Engineer: The target is the bacterial nicotinamide-nucleotide amidohydrolase PncC. The site is a beta strand with neighbouring loops and helices, and the binder is a nanobody.

Target sequence: MEHLELDRAARVGMELKKRGWRLAVAESCTGGLLGHRLTSIPGSSTYFLGGVIAYRNEIKVRILNVRQETLARFGAISAEAAREMAEGVRRIFQADLALAITGVAGPDPEEGKPVGEIYIALASPDGLWTRRIIGGSDRQANKALAVEAALELLEATLREGSS

Starting nanobody: EVQLVESGGGLVQPGGSLRLSCAASGFTLSKNYNSWVRQAPGKGLEWIGRISKSGITRYNPSLKSLVTISRDNSKNTLYLQMNSLRAEDTATYYCATLVEDPEELESVYYWGQGTTVTVSS

Co-folded model of the target and the binder:
């Protein structure tokens, strides 16, 4: 039975706490909205370590160890960059799991990518998953859907984690 | 080109009803899970419900008595019927489809551009 009446951030938190797993996040276009959503759950400090707002590419390189070659070849708005952001923040925070978000919230396109193109990565001991979002034209809607999609990816992985 | 296009929004009086449509092109809705989501001004996203590949629906419990999701596979179109609308139902309504590739550990979430519903006297 799913806990559909609970907020997804609360459901994820319950599962992380039950498993004794700790989470870190790396955010670009969402600007801290994922961290805000997670910390809105009372007791979240037991499983949420913190994160990095890597809003500029130099911070992705310097703090999260995203490779210069990745940015040169694929740009920051890419599955490749999202993967390295997730791996980097997981390593820095010594987390069990890490989520990363990078993309174009709008109103203008970036790197030749349309508004609403957003990449999410989840790094875990068991693997590295990505999700691409093809969103809309509204900046605030794009940020909100990115956070929700990231939490959904994490929740799905936690449900499949017994496999 | 993959597209999801919502329509049917507009101004409606409290207590009224609306049916929203989401026309899909470039992929087949019935091969994927399809969802309706909404965002009220200044609020986060609120999941409304989903319909499975086989047509089984599930809803946000707080909205279950107010909404019905259906899909017409011959028209590749998803619908949201809303009844007894209230001012708090004022929002932009989006359809969304998650297309998974289980062999590649990748997925693509397609979202429409949204249609706005305003519930006001």

Analyst: All structures and binding effects here are computational judgments about a modelled interface, not measurements. Numbering runs sequentially along each chain, not by an antibody scheme.

Engineer: The binder's Y110, in CDR3, rests against target I134. Is predicted binding lower or higher after Y110R?

Analyst: Lower. No reliable pose emerges. A flexible, charged arginine probably covers the hydrophobic isoleucine less well than a ring does.

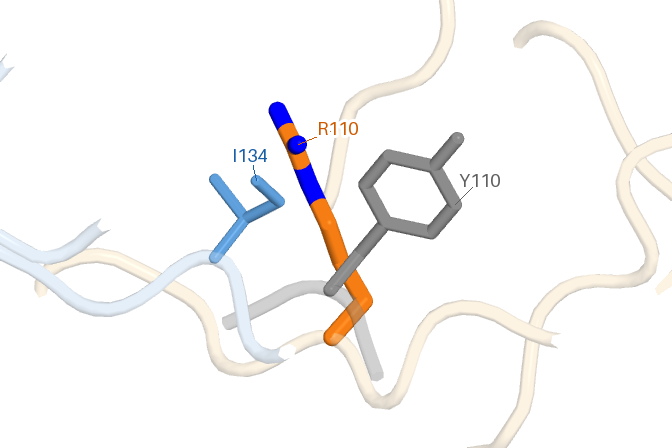
Y110R beside target I134, with the old side chain gray, the new one orange and target residues blue. Dashes in these pictures mark polar contacts in a single prediction; only those that persist from model to model count as bonds in the text.

Engineer: In CDR3, S107 pairs its backbone with target T130 and R132 and hydrogen-bonds to R131. Does S107T retain, exceed or fall short of the starting design's predicted binding?

Analyst: It falls short, and its placement is uncertain. The extra methyl may crowd the closely paired strands.

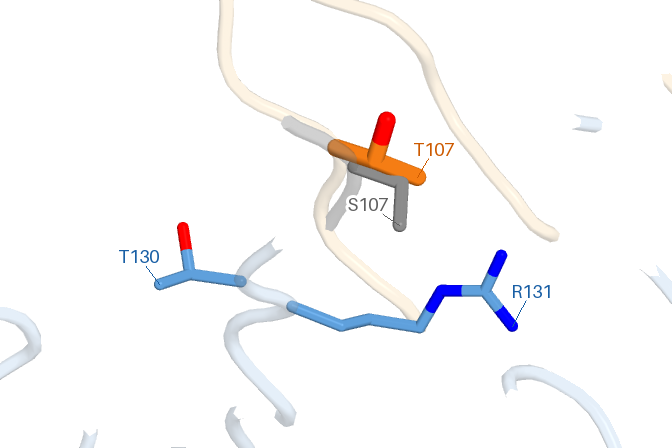
S107T with target T130 and R131.

Engineer: CDR3's Y109 lies against target R131, A149 and E152, hydrogen-bonds to E152, and pairs backbones with R132 and I134. Good or bad for predicted binding: Y109F?

Analyst: Bad, with no dependable pose. Only the hydroxyl is removed, suggesting that its bond to E152 matters in this design.

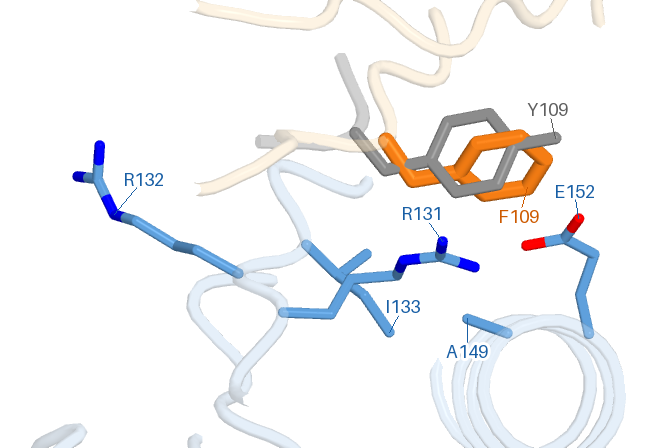
Y109F among target R131, A149 and E152.

Engineer: Is Y109W, replacing that same tyrosine, expected to bind more tightly?

Analyst: No, less tightly. The complex is not modelled with confidence. The larger ring may fit poorly and misplace its polar group.

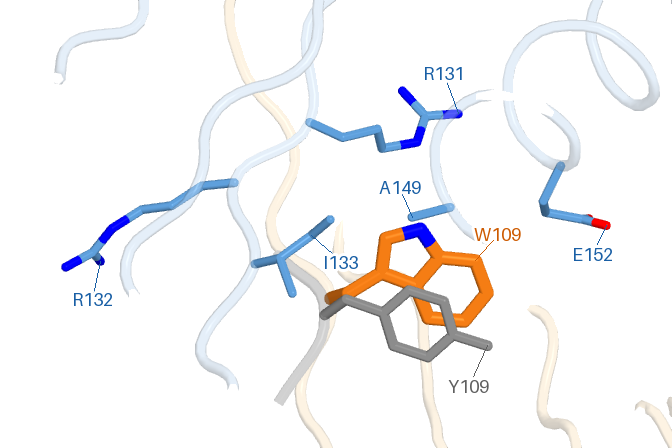
Y109W among target R131, A149 and E152.

Engineer: If S107W replaces the serine paired with the target strand, is the predicted binder stronger or weaker?

Analyst: Weaker. It has no convincing placement, plausibly because an indole needs much more room than serine.

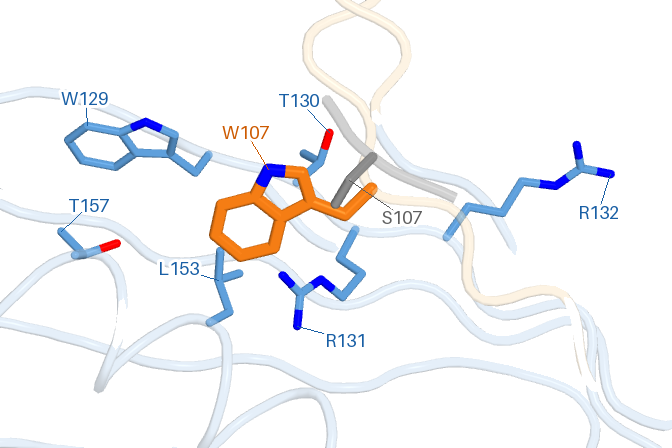
S107W laid onto the earlier design's pose, near target W129, R131, L153 and T157.

Engineer: L105 in CDR3 touches target W129 and shares a backbone hydrogen bond with T130. Is predicted binding lower or higher after L105R?

Analyst: Much higher, making this the current lead. Arginine keeps both contacts, adds packing against target L128 and hydrogen-bonds to the D126 backbone. Binder W47 also meets target L6. The long side chain likely preserves leucine's packing while its tip reaches a carbonyl.

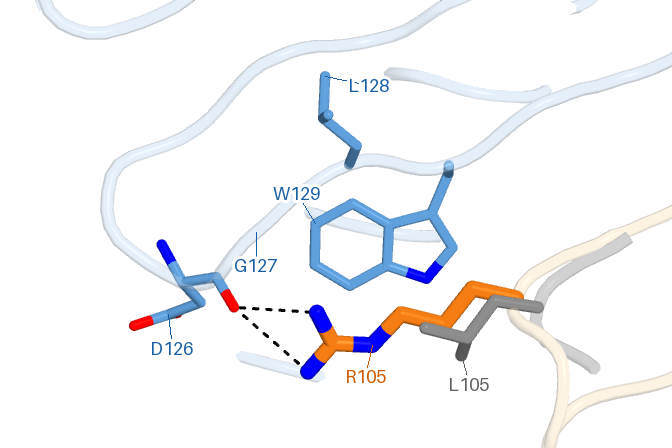
L105R beside target D126, L128 and W129.

Engineer: S107E changes the serine bonded to target R131. Does it retain, exceed or fall short of the current lead's predicted binding?

Analyst: It falls far short, without a trustworthy pose. Despite the nearby positive charge, glutamate is probably too long here.

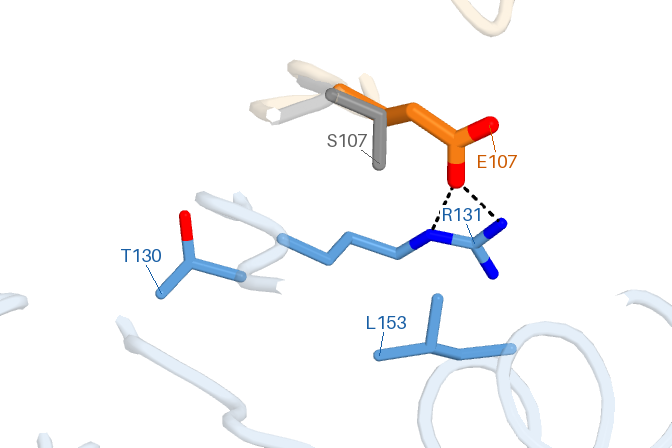
S107E with target T130, R131 and L153.

Engineer: The binder's R105 now contacts target D126, L128, W129 and T130. Good or bad for predicted binding: R105F?

Analyst: Bad. Phenylalanine has only a hydrogen bond from its backbone to T130. Binder Q113 gains contacts with target G136 and S137, apparently too little to replace arginine's packing and polar reach.

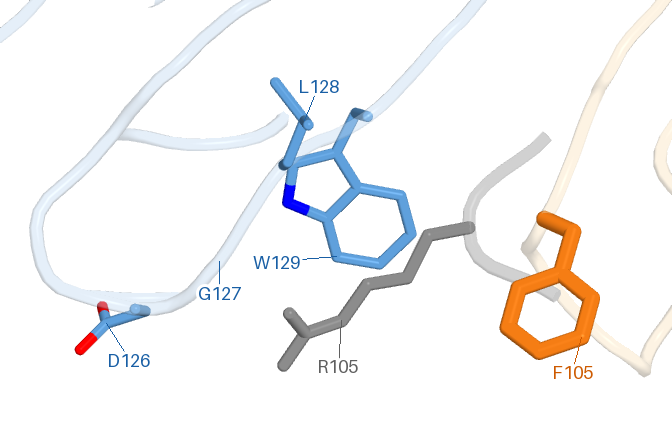
R105F beside target D126, L128 and W129.

Engineer: With S107I replacing the serine alongside target T130 through R132, is the variant expected to bind more tightly than the current lead?

Analyst: No, far less tightly, and its pose is uncertain. Every replacement tried is larger than serine, so limited space is the likely common cause.

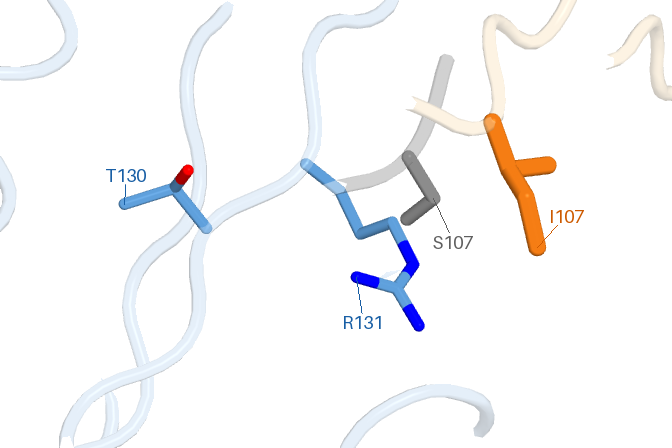
S107I with target T130 and R131.

Engineer: R58 in CDR2 forms a salt bridge with target E2 in the starting design, but only grazes E5 in the current lead. Would R58Y give a stronger or weaker predicted binder?

Analyst: Neither; it is comparable, so the current lead stays. Tyrosine finds no lasting contact, and binder W47 leaves target L6. Both contacts seem dispensable.

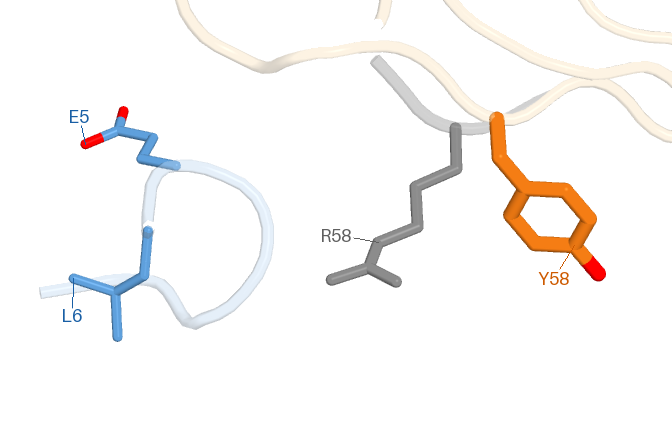
R58Y near target E5 and L6.

Engineer: The binder's Y109 now lies against target R131, I133 and A149, still pairing with R132 and I134. Is predicted binding lower or higher after Y109T?

Analyst: Much lower. The backbone bonds survive, but the side-chain packing disappears, as does binder W47's contact with target L6. Threonine is probably too short to reach those neighbours.

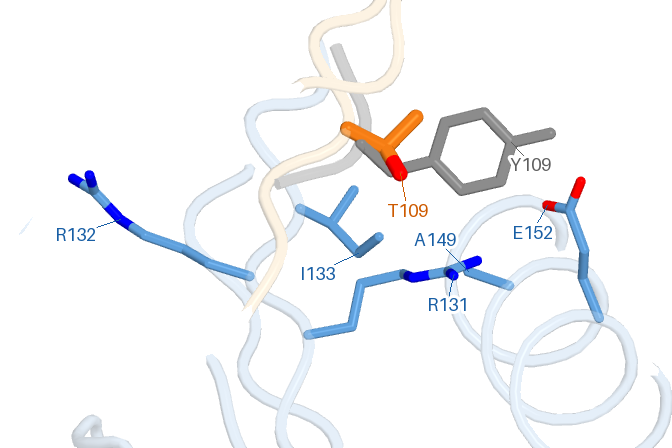
Y109T among target R131, I133 and A149.

Engineer: L98 in CDR3 leans on target R131. Does L98H retain, exceed or fall short of the current lead's predicted binding?

Analyst: It falls far short. Histidine hydrogen-bonds to R131 instead, and binder W47 loses target L6. A polar bond seems a poor exchange for leucine's nonpolar fit.

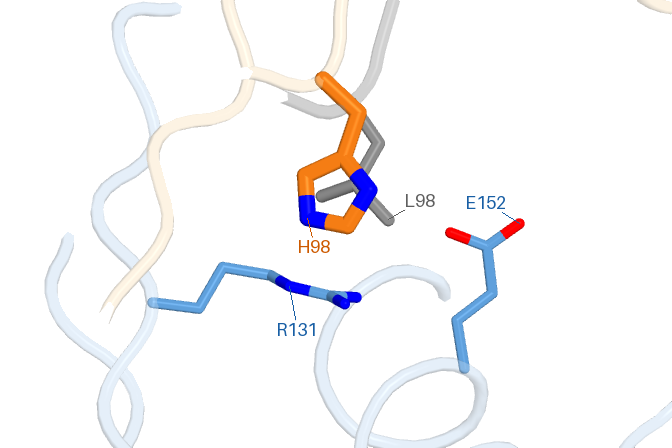
L98H with target R131 and E152.

Engineer: Back to binder R58, which just brushes target E5. Good or bad for predicted binding: R58N?

Analyst: Neither, and it is not kept. Asparagine has no stable partner, again suggesting a peripheral position. Binder L45 gains target E148, and binder Q113 gains target G136 and S137, without evident benefit.

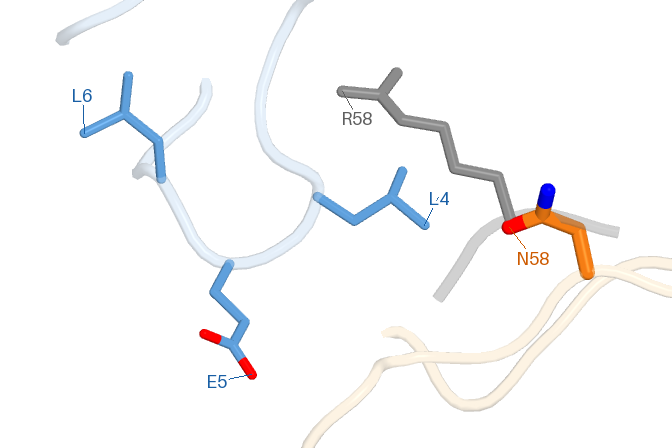
R58N near target L4, E5 and L6.

Engineer: Y109E removes the ring lying against target R131, I133 and A149. Is it expected to bind more tightly?

Analyst: No, about as tightly, so tyrosine stays. Glutamate keeps the backbone pairing and forms a salt bridge with R131, while binder W47 and R105 lose target L6 and L128, respectively. The charge pair plausibly offsets lost packing, which threonine cannot do.

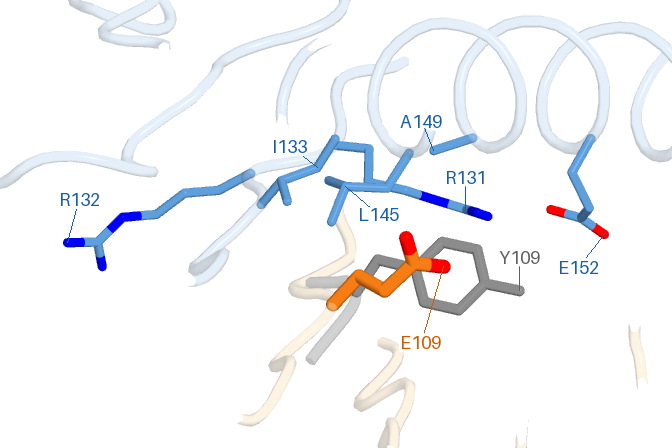
Y109E among target R131, I133 and A149.

Engineer: If L98P replaces the leucine resting on target R131, is the predicted binder stronger or weaker?

Analyst: Much weaker, with no reliable placement. Proline may both remove the packing and distort the base of CDR3.

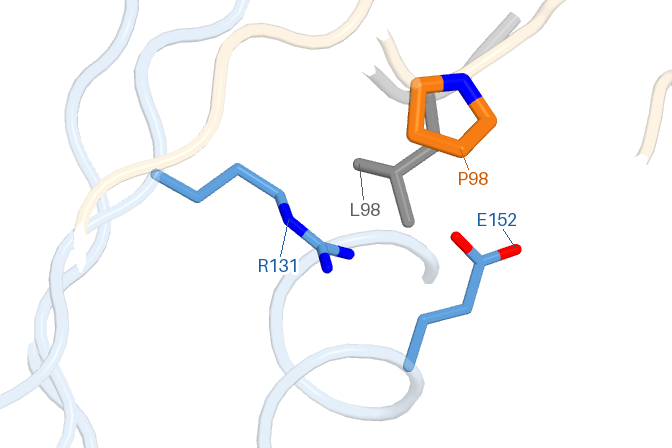
L98P with target R131 and E152.

Engineer: V108 in CDR3 sits against target R132. Is predicted binding lower or higher after V108T?

Analyst: Higher, and the mutation joins the current lead. Threonine still touches R132. Binder W111 gains target G136, while binder R105 and Y109 lose their packing against target L128 and R131. These shifts do not clearly explain the gain, though a similarly shaped, more polar side chain may suit the charged neighbour.

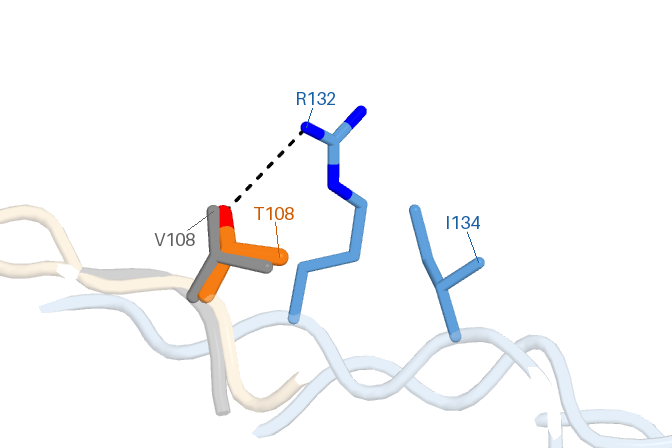
V108T beside target R132 and I134.

Engineer: L98I swaps the leucine against target R131 for its isomer. Is it expected to bind more tightly than the current lead?

Analyst: No, far less tightly. Isoleucine still touches R131, and binder R105 and Y109 regain their lost packing, but binder W111 loses target G136 and A141. Branching nearer the backbone may shift how the nanobody sits.

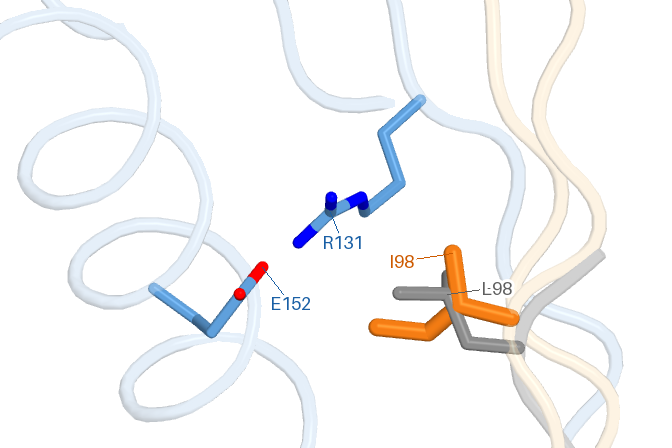
L98I with target R131 and E152.

Engineer: Which design is best overall?

Analyst: L105R+V108T, predicted to bind far better than the start, with a confidently modelled interface.

Final sequence: EVQLVESGGGLVQPGGSLRLSCAASGFTLSKNYNSWVRQAPGKGLEWIGRISKSGITRYNPSLKSLVTISRDNSKNTLYLQMNSLRAEDTATYYCATLVEDPEERESTYYWGQGTTVTVSS

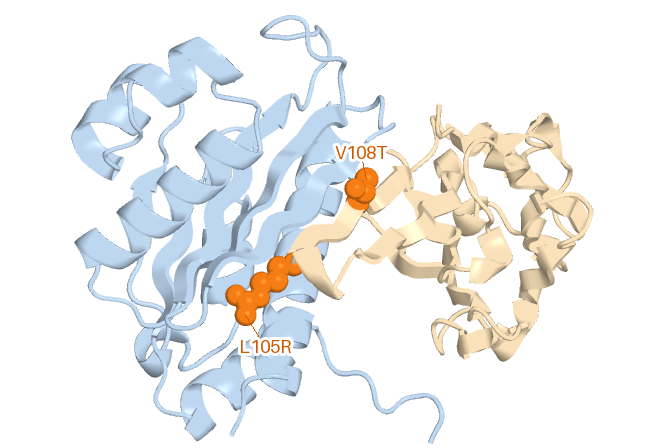
The whole final complex, with the target pale blue, the binder pale orange and the L105R+V108T side chains as orange spheres.

Engineer: What does this target want from a binder?

Analyst: The predictions favor a binder strand whose backbone, at positions 105, 107, 109 and 111, pairs with target T130, R132 and I134. They favor arginine at 105, long enough to lie on target W129 and reach the D126 backbone, along with small serine at 107, threonine over valine at 108, and leucine's particular shape at 98. Position 109 accepts tyrosine or glutamate, perhaps because both combine reach with an oxygen-bearing tip. Tyrosine at 110 covers target I134.

In the final model, binder E106 also forms a salt bridge with target R83, and framework Q39, L45 and W111 meet the target helix around A141 and L145, though no trial tests them. Binder position 58 appears tolerant.

The predictions disfavor larger residues at 107, phenylalanine at 105, arginine at 110, phenylalanine, tryptophan or threonine at 109, and histidine, proline or even isoleucine at 98.